The target is a bacterial protein of the polyketide cyclase/dehydrase family. Its site combines strands, a loop bearing acidic and hydrophobic side chains, and a nearby helix. The binder is an antibody Fv, numbered sequentially along each chain. All structures and binding changes described here come from computation rather than experiment.

Target sequence: MNAAEQATNLELTSKIATVVNLFKSEFPDARSDLKPWTNDPDTRELVDPDSIDIGFHFPGVSRSLQSRSILVQIRFHEDPLNGDRACIGVEAAGFDHRGKQWRLSTVENWSFVGAVQPSPEVGEKLKSFCREIIRVFNQPTAPE

Starting binder: VH: QVQLQQSGPDVVRPGVSVKISCKGSGYTFTDYQMHWVKQSHAKSLEWIGVIDPKTGITKYNQKFKGKAAITVDKSSSTAYLELARLTSEDSAIYYCASYSLKYAKFYWGQGTSVTVSS VL: DIVLTQSPATLSVTPGDSVSLSCRASQTVYVLLHWYQQKSHESPRLLIKYASILESGIPSRFSGSGSGTDFTLSINSVETEDFGMYFCQQTYKYPFTFGAGTKLELK

A model of the two together, with the target as the first chain:
Amino acid sequence: MNAAEQATNLELTSKIATVVNLFKSEFPDARSDLKPWTNDPDTRELVDPDSIDIGFHFPGVSRSLQSRSILVQIRFHEDPLNGDRACIGVEAAGFDHRGKQWRLSTVENWSFVGAVQPSPEVGEKLKSFCREIIRVFNQPTAPE
Amino acid sequence: QVQLQQSGPDVVRPGVSVKISCKGSGYTFTDYQMHWVKQSHAKSLEWIGVIDPKTGITKYNQKFKGKAAITVDKSSSTAYLELARLTSEDSAIYYCASYSLKYAKFYWGQGTSVTVSS
Amino acid sequence: DIVLTQSPATLSVTPGDSVSLSCRASQTVYVLLHWYQQKSHESPRLLIKYASILESGIPSRFSGSGSGTDFTLSINSVETEDFGMYFCQQTYKYPFTFGAGTKLELK
Repeated sequence: MNAAEQATNLELTSKIATVVNLFKSEFPDARSDLKPWTNDPDTRELVDPDSIDIGFHFPGVSRSLQSRSILVQIRFHEDPLNGDRACIGVEAAGFDHRGKQWRLSTVENWSFVGAVQPSPEVGEKLKSFCREIIRVFNQPTAPE
Repeated sequence: QVQLQQSGPDVVRPGVSVKISCKGSGYTFTDYQMHWVKQSHAKSLEWIGVIDPKTGITKYNQKFKGKAAITVDKSSSTAYLELARLTSEDSAIYYCASYSLKYAKFYWGQGTSVTVSS
Repeated sequence: DIVLTQSPATLSVTPGDSVSLSCRASQTVYVLLHWYQQKSHESPRLLIKYASILESGIPSRFSGSGSGTDFTLSINSVETEDFGMYFCQQTYKYPFTFGAGTKLELK
């Protein structure tokens, strides 16, 4: 689901902002998009209602990124005993005018799959970013 | 800091029950689930079950249904494991573990040895 | 129930060696897998949480990797205090389950 719709409290809003800032520190030319999904009934049906989804858009297609846009989807597991949630995985997908060009998933051996893939250096930055997302959502923000 | 203090060792006869306590301190007791784990003489670890101290809702490993009962006293920040109809197979070290998926925190008690002697 | 299979059962090493311990799940546990060290007559000590996050106070020579079904605990340059038992645990589905352990011992 769009990150804008999932930002229902201060903790989630702060964590989403942290993720945006982490991405922009590595890719300063990116523009964040907290509503990457349109409110189209057909698209809505395919969107994970429990995920936090953030788009990142670039001025143009980069050879090192092999995309103009990156969709980041943060997936959660809910404990059926008490409803607590933890981040269980992150997926990143690169898009251009031809559609999806590549995908990275932390639950599919951290490998890039697709017609093309980012350069090795940029690929490691994207993997590091996904690891930091898991850390951000699986650590309390308030010290006790 | 966070501590889980368990009751001392028990030596008991077959067929009786024992009740092990686990007192939590240094954290908000009701924000964490209380789990119980058995460690047998073969050093294998087996999850017994869990209680949510806030609601009293429990979940048990099917292997321990009818053997184990998990309860809490919120006012004393104490969890209990009761083991019924003890046999020599129940001789083990029993751990309480405080766990929160939300806080990504895990705390373990020191363990309680239960010995069932014939 | 999710079965966790640890290998090898015993690993004999000399201090200074680098080692890897394996944990395989019978179905995906995503990143909800944790690594523990246990020395004789002690409670388990958490080393790695959520597959790869080092617990506070654990030496940086310990690291974890993997997701889904295949997980690895790595110890870079084993020290004498590292000898003992190592367990993996999944917290994705009830009942929570543990591996049978890997014993790390002096060669």

At the start, heavy-chain residues surround target L81, and heavy-chain Q33 and light-chain Y94 hydrogen-bond to target D79. The light chain also covers target H77 and I88. Each variant is built on the best design so far, the working design.

In terms of binding the target, heavy-chain Y103→F presumably leaves the binder on par with the working design. Both CDR-H3 rings only graze target P140, so the hydroxyl seems to do little in this pose. Tyrosine stays.

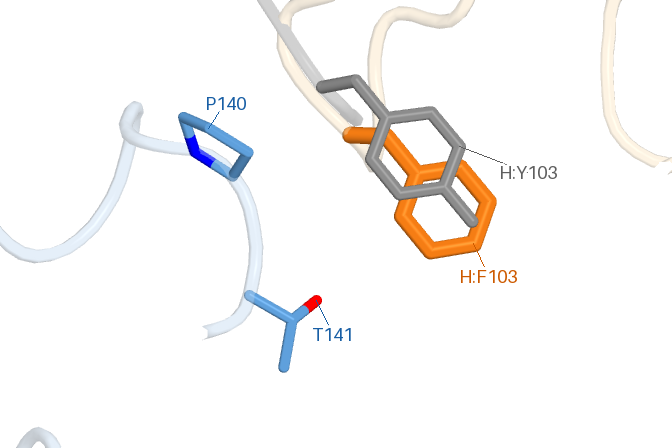
Heavy-chain Y103→F near target P140 and T141, with the old side chain gray, the new one orange and target residues blue. Dashes in these pictures mark polar contacts in a single prediction; the discussion ignores those that don't recur across predictions.

For heavy-chain L101→G, predicted binding is higher. The CDR-H3 leucine lies against target D79, D84, R85 and A86, whereas glycine just brushes D84. Heavy-chain K102 also leaves D84, and heavy-chain K59 reaches target L81. A bulky hydrocarbon may suit this largely charged patch poorly, or glycine may let the loop relax. This becomes the working design.

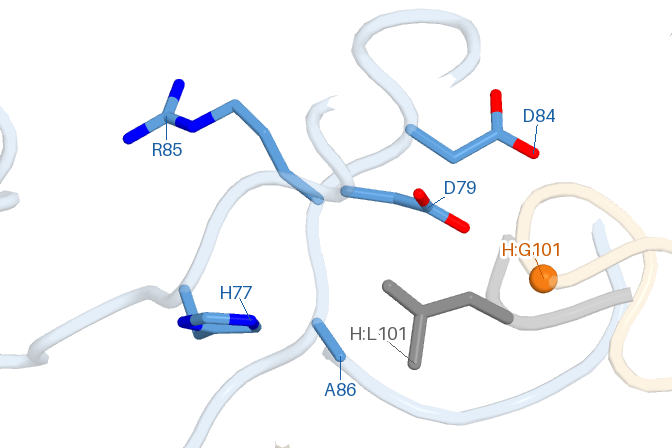
Heavy-chain L101→G with target H77, D79, D84, R85 and A86.

Next come light-chain L32→F, Y92→Q and Y94→N, and predicted affinity worsens sharply. The original residues cover target H77, I88, D79 and P80, with hydrogen bonds from the Y92 backbone to H77 and from Y94 to D79. The variant cannot be placed reliably, so its contacts are unknown and no single swap can be blamed. All are dropped.

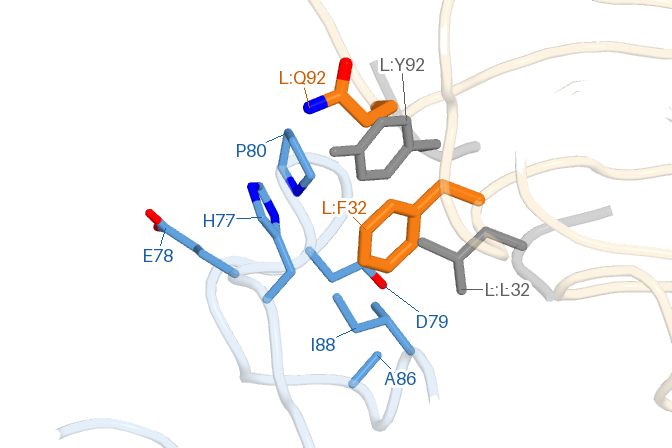
Light-chain L32→F and Y92→Q with target H77, E78, D79, P80, A86 and I88.

Judged against the working design, the variant with heavy-chain Q33→V and I57→A and light-chain K93→N has a firmer predicted hold. In CDR-H1, glutamine's hydrogen bonds to target D79 and N82 give way to valine resting against N82. Alanine loses isoleucine's contact with target L81, and light-chain position 93 makes no lasting contact either way. The pose shifts, bringing hydrogen bonds from heavy-chain H35 to target N82 and heavy-chain Y99 to target D84. Smaller side chains may permit this seating, though the credit cannot be divided. All three swaps enter the working design.

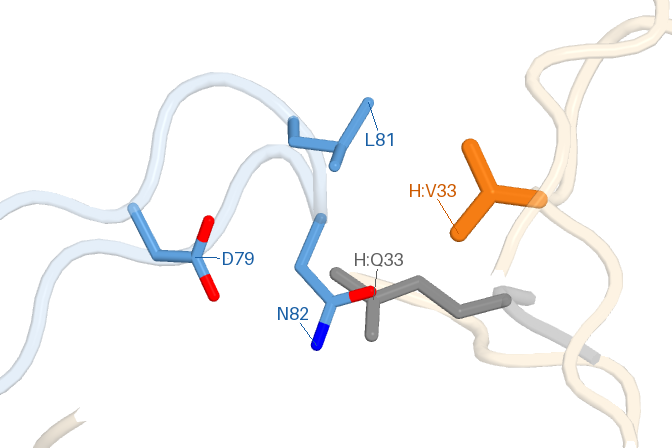
Heavy-chain Q33→V with target D79, L81 and N82.

If the binder takes light-chain K49→T, Y50→F and I53→Q, it is expected to bind far less strongly. Threonine loses a faint contact with target P140, and phenylalanine cannot make tyrosine's hydrogen bond to target D84. Glutamine bonds to the backbone of target I134 but gives up isoleucine's packing against N138 and Q139. Heavy-chain Y103 and Y107 also lose contacts with the target's tail, so the cost may extend beyond CDR-L2. The swaps are discarded.

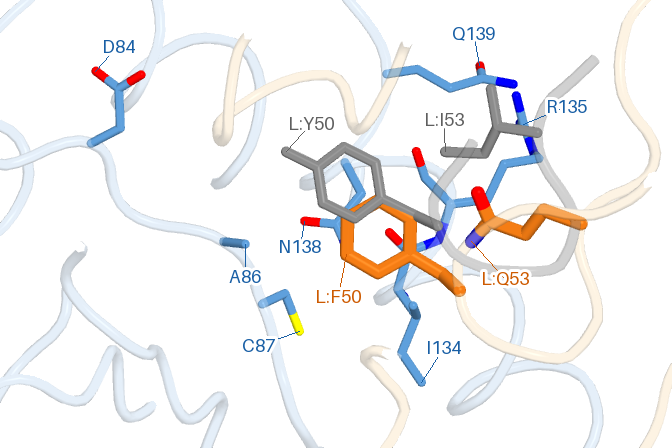
Light-chain I53→Q and Y50→F with target D84, A86, C87, I134, R135, N138 and Q139.

Heavy-chain V33→H with light-chain S52→G and Y92→L presumably makes a far inferior binder. Histidine loses valine's contact with target N82, glycine loses serine's hydrogen bonds to target R135, and leucine still meets target H77 but without the backbone bond. The pose shifts and heavy-chain H35 releases N82. With losses so widespread, no one cause stands out, and the working design stays.

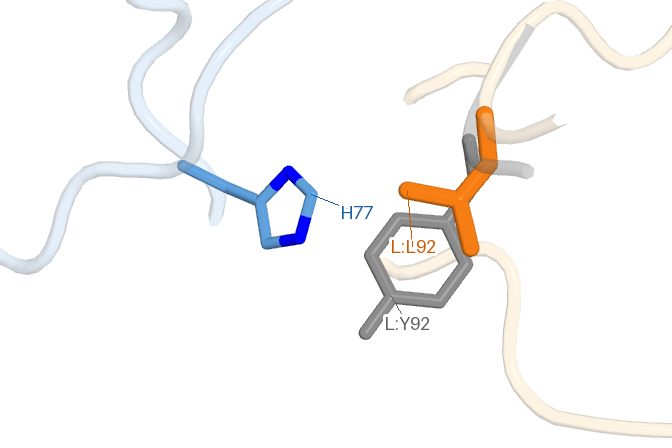
Light-chain Y92→L with target H77.

For light-chain Y94→F, computed binding is much lower. Without its hydroxyl, this CDR-L3 ring cannot hydrogen-bond to target D79 and lies against P80 instead. Heavy-chain Y99 also loses target D84. Because the swap is made alone, it suggests that donating a hydrogen bond to the D79 carboxylate helps secure the whole loop. Tyrosine is kept.

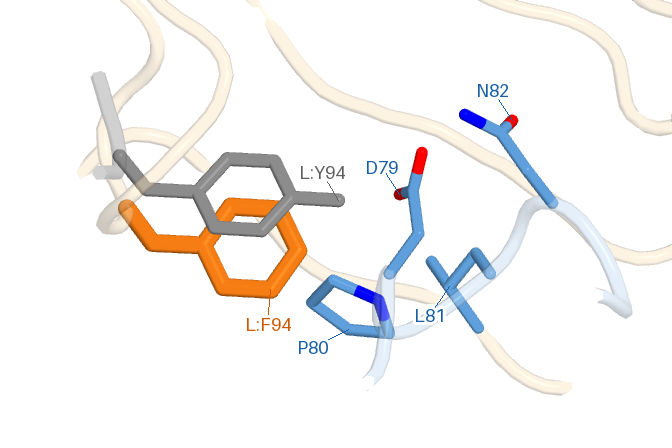
Light-chain Y94→F with target D79, P80, L81 and N82.

The next swap is light-chain F96→D, and predicted affinity worsens. Phenylalanine only skims target D79 and N82, and aspartate makes no lasting contact. The pose shifts, and heavy-chain V33 and H35 lose N82. The ring may support its neighbors, and a new carboxylate near D79 is probably unwelcome. The swap is dropped.

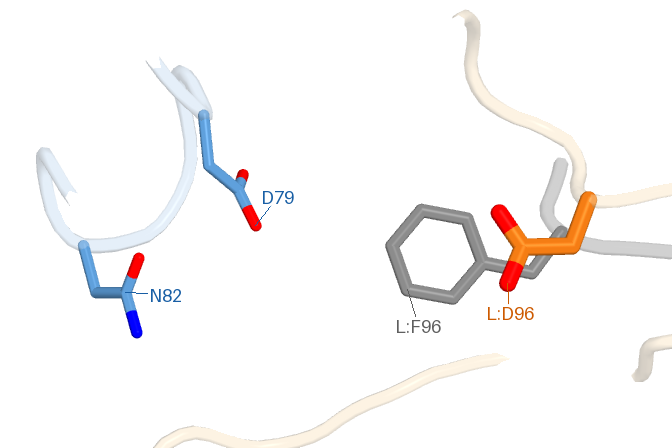
Light-chain F96→D with target D79 and N82.

Against the working design, the variant with heavy-chain K59→V and light-chain L32→N and Y94→F has a far looser modelled hold. Beforehand, these positions touch target L81, A86 with I88, and D79, respectively. Afterwards, no dependable pose emerges. Y94→F is costly even alone, so the result says little about the other swaps. None is kept.

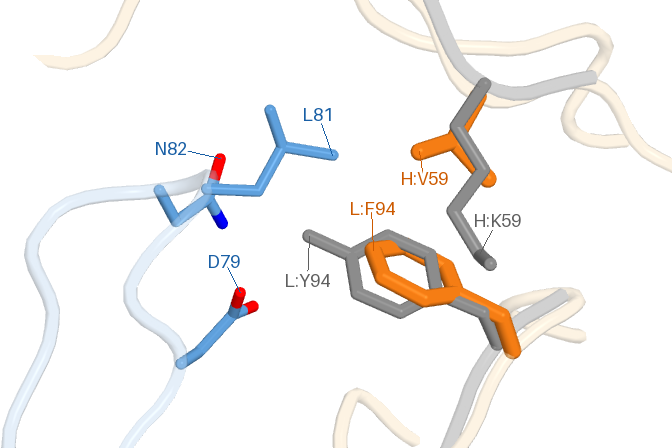
Light-chain Y94→F and heavy-chain K59→V, laid onto the earlier design's pose, with target D79, L81 and N82.

With heavy-chain V33→Q, A57→E and A104→S, the binder is expected to bind much less strongly. The restored glutamine only brushes target P80 instead of packing against N82. Position 57 remains out of contact, while serine picks up target P140. As in the V33→H variant, the pose shifts and the bond from heavy-chain H35 to N82 disappears. This hints that position 33 should stay small, though neither variant isolates it. The working design is unchanged.

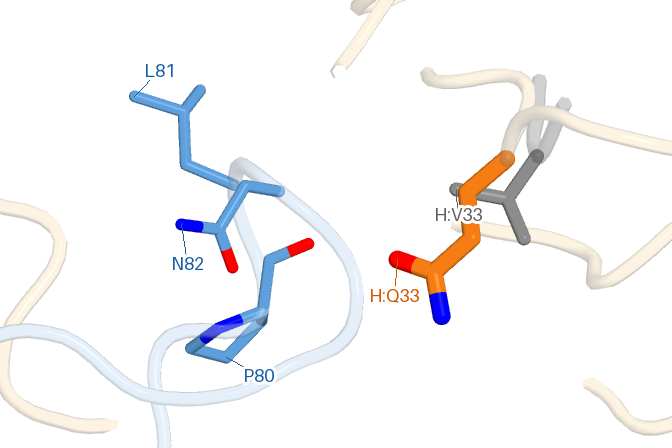
Heavy-chain V33→Q with target P80, L81 and N82.

In terms of binding, light-chain I53→Q alone presumably makes the binder inferior to the working design. Isoleucine packs against target R135, N138 and Q139, which glutamine merely skims, and light-chain Y50 loses its bond to target D84. Although these helix-end residues are polar, their carbon-bearing parts seem to favor a hydrophobic partner. Isoleucine stays.

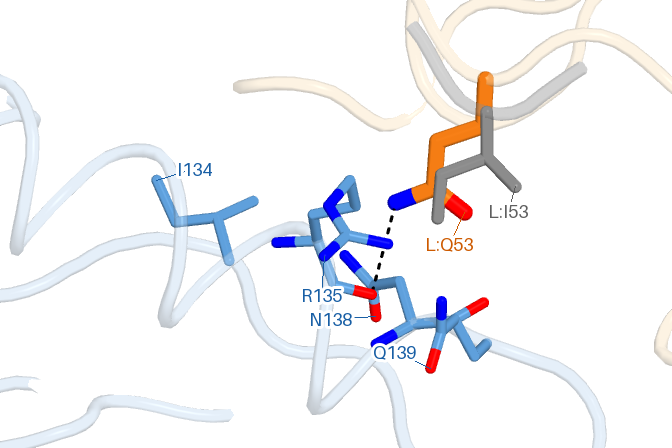
Light-chain I53→Q with target I134, R135, N138 and Q139.

For light-chain Y30→I, predicted binding is far lower. Both residues pack against target I88 and V107, so the direct contacts do not explain the drop. Nearby, light-chain V31 trades target I134 for I88 and light-chain L32 trades target A86 for H77, suggesting that the broad ring helps position CDR-L1. The swap is discarded.

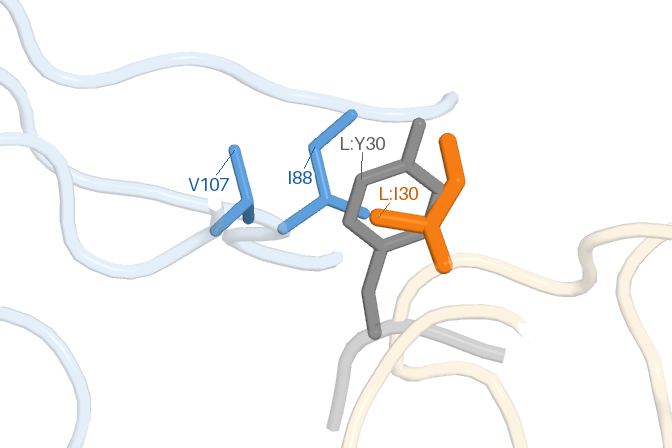
Light-chain Y30→I with target I88 and V107.

Then come heavy-chain K59→W and Y103→R with light-chain I53→T, and computed affinity worsens greatly. Tryptophan keeps lysine's contact with target L81. Arginine only grazes target P143 and E144, where tyrosine packs, despite a charge that could complement E144. Threonine loses isoleucine's contacts with the target helix. A new backbone bond from heavy-chain K102 to target T141 apparently cannot make up for these losses, and the swaps are dropped.

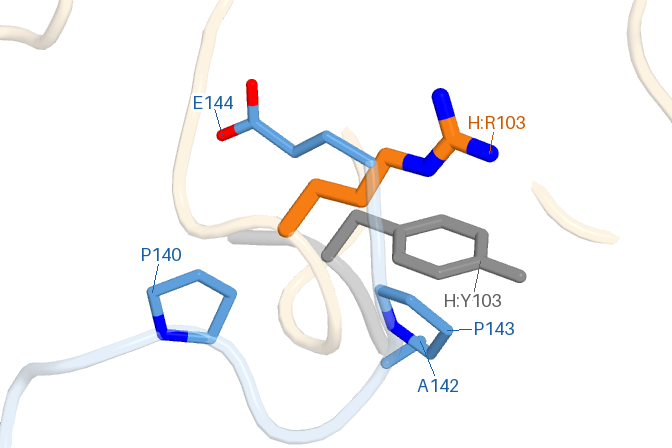
Heavy-chain Y103→R with target P140, A142, P143 and E144.

Judged against the working design, the variant with heavy-chain Y107→T and light-chain I53→V and F96→N has a much looser predicted hold. Threonine loses tyrosine's hydrogen bond and packing with target E144, probably for lack of reach. Valine keeps target R135 and N138 but misses Q139, and asparagine loses phenylalanine's faint contacts with target D79 and N82. Any of these could contribute, and none is kept.

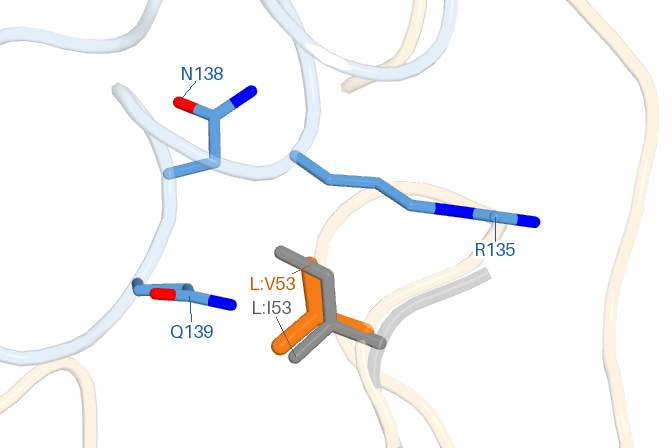
Light-chain I53→V with target R135, N138 and Q139.

The best design overall carries heavy-chain Q33→V, I57→A and L101→G with light-chain K93→N. It is predicted to bind far better than the start, with a confidently modelled interface.

Final binder: VH: QVQLQQSGPDVVRPGVSVKISCKGSGYTFTDYVMHWVKQSHAKSLEWIGVIDPKTGATKYNQKFKGKAAITVDKSSSTAYLELARLTSEDSAIYYCASYSGKYAKFYWGQGTSVTVSS VL: DIVLTQSPATLSVTPGDSVSLSCRASQTVYVLLHWYQQKSHESPRLLIKYASILESGIPSRFSGSGSGTDFTLSINSVETEDFGMYFCQQTYNYPFTFGAGTKLELK

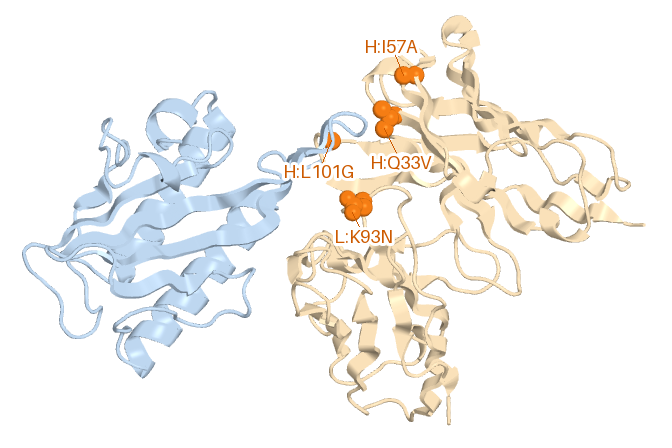
The whole final complex, with the target pale blue, the binder pale orange and the side chains that differ from the start as orange spheres.

The predictions favor a binder that gives the target's acidic loop both room and hydrogen-bond partners. Room appears to come from glycine at heavy-chain 101 and perhaps compact residues at heavy-chain 33 and 57. The clearest requirement is the tyrosine hydroxyl of light-chain Y94 for target D79. Heavy-chain H35 bonds to target N82, heavy-chain Y99 and light-chain Y50 bond to target D84, and heavy-chain V50 and K59 flank target L81.

Beyond that loop, the predictions favor tyrosine at light-chain 30 over target I88 and V107, and isoleucine at light-chain 53 against the helix end. Less directly tested are the hydrogen bonds from light-chain S52 to target R135 and from the light-chain Y92 backbone to target H77, and the gathering of heavy-chain Y103, K105 and Y107 around target E144. They disfavor bulk at heavy-chain 101, an acid at light-chain 96, glutamine at light-chain 53, and giving up the tyrosine at light-chain 30 or 94, even for a residue that still touches the target.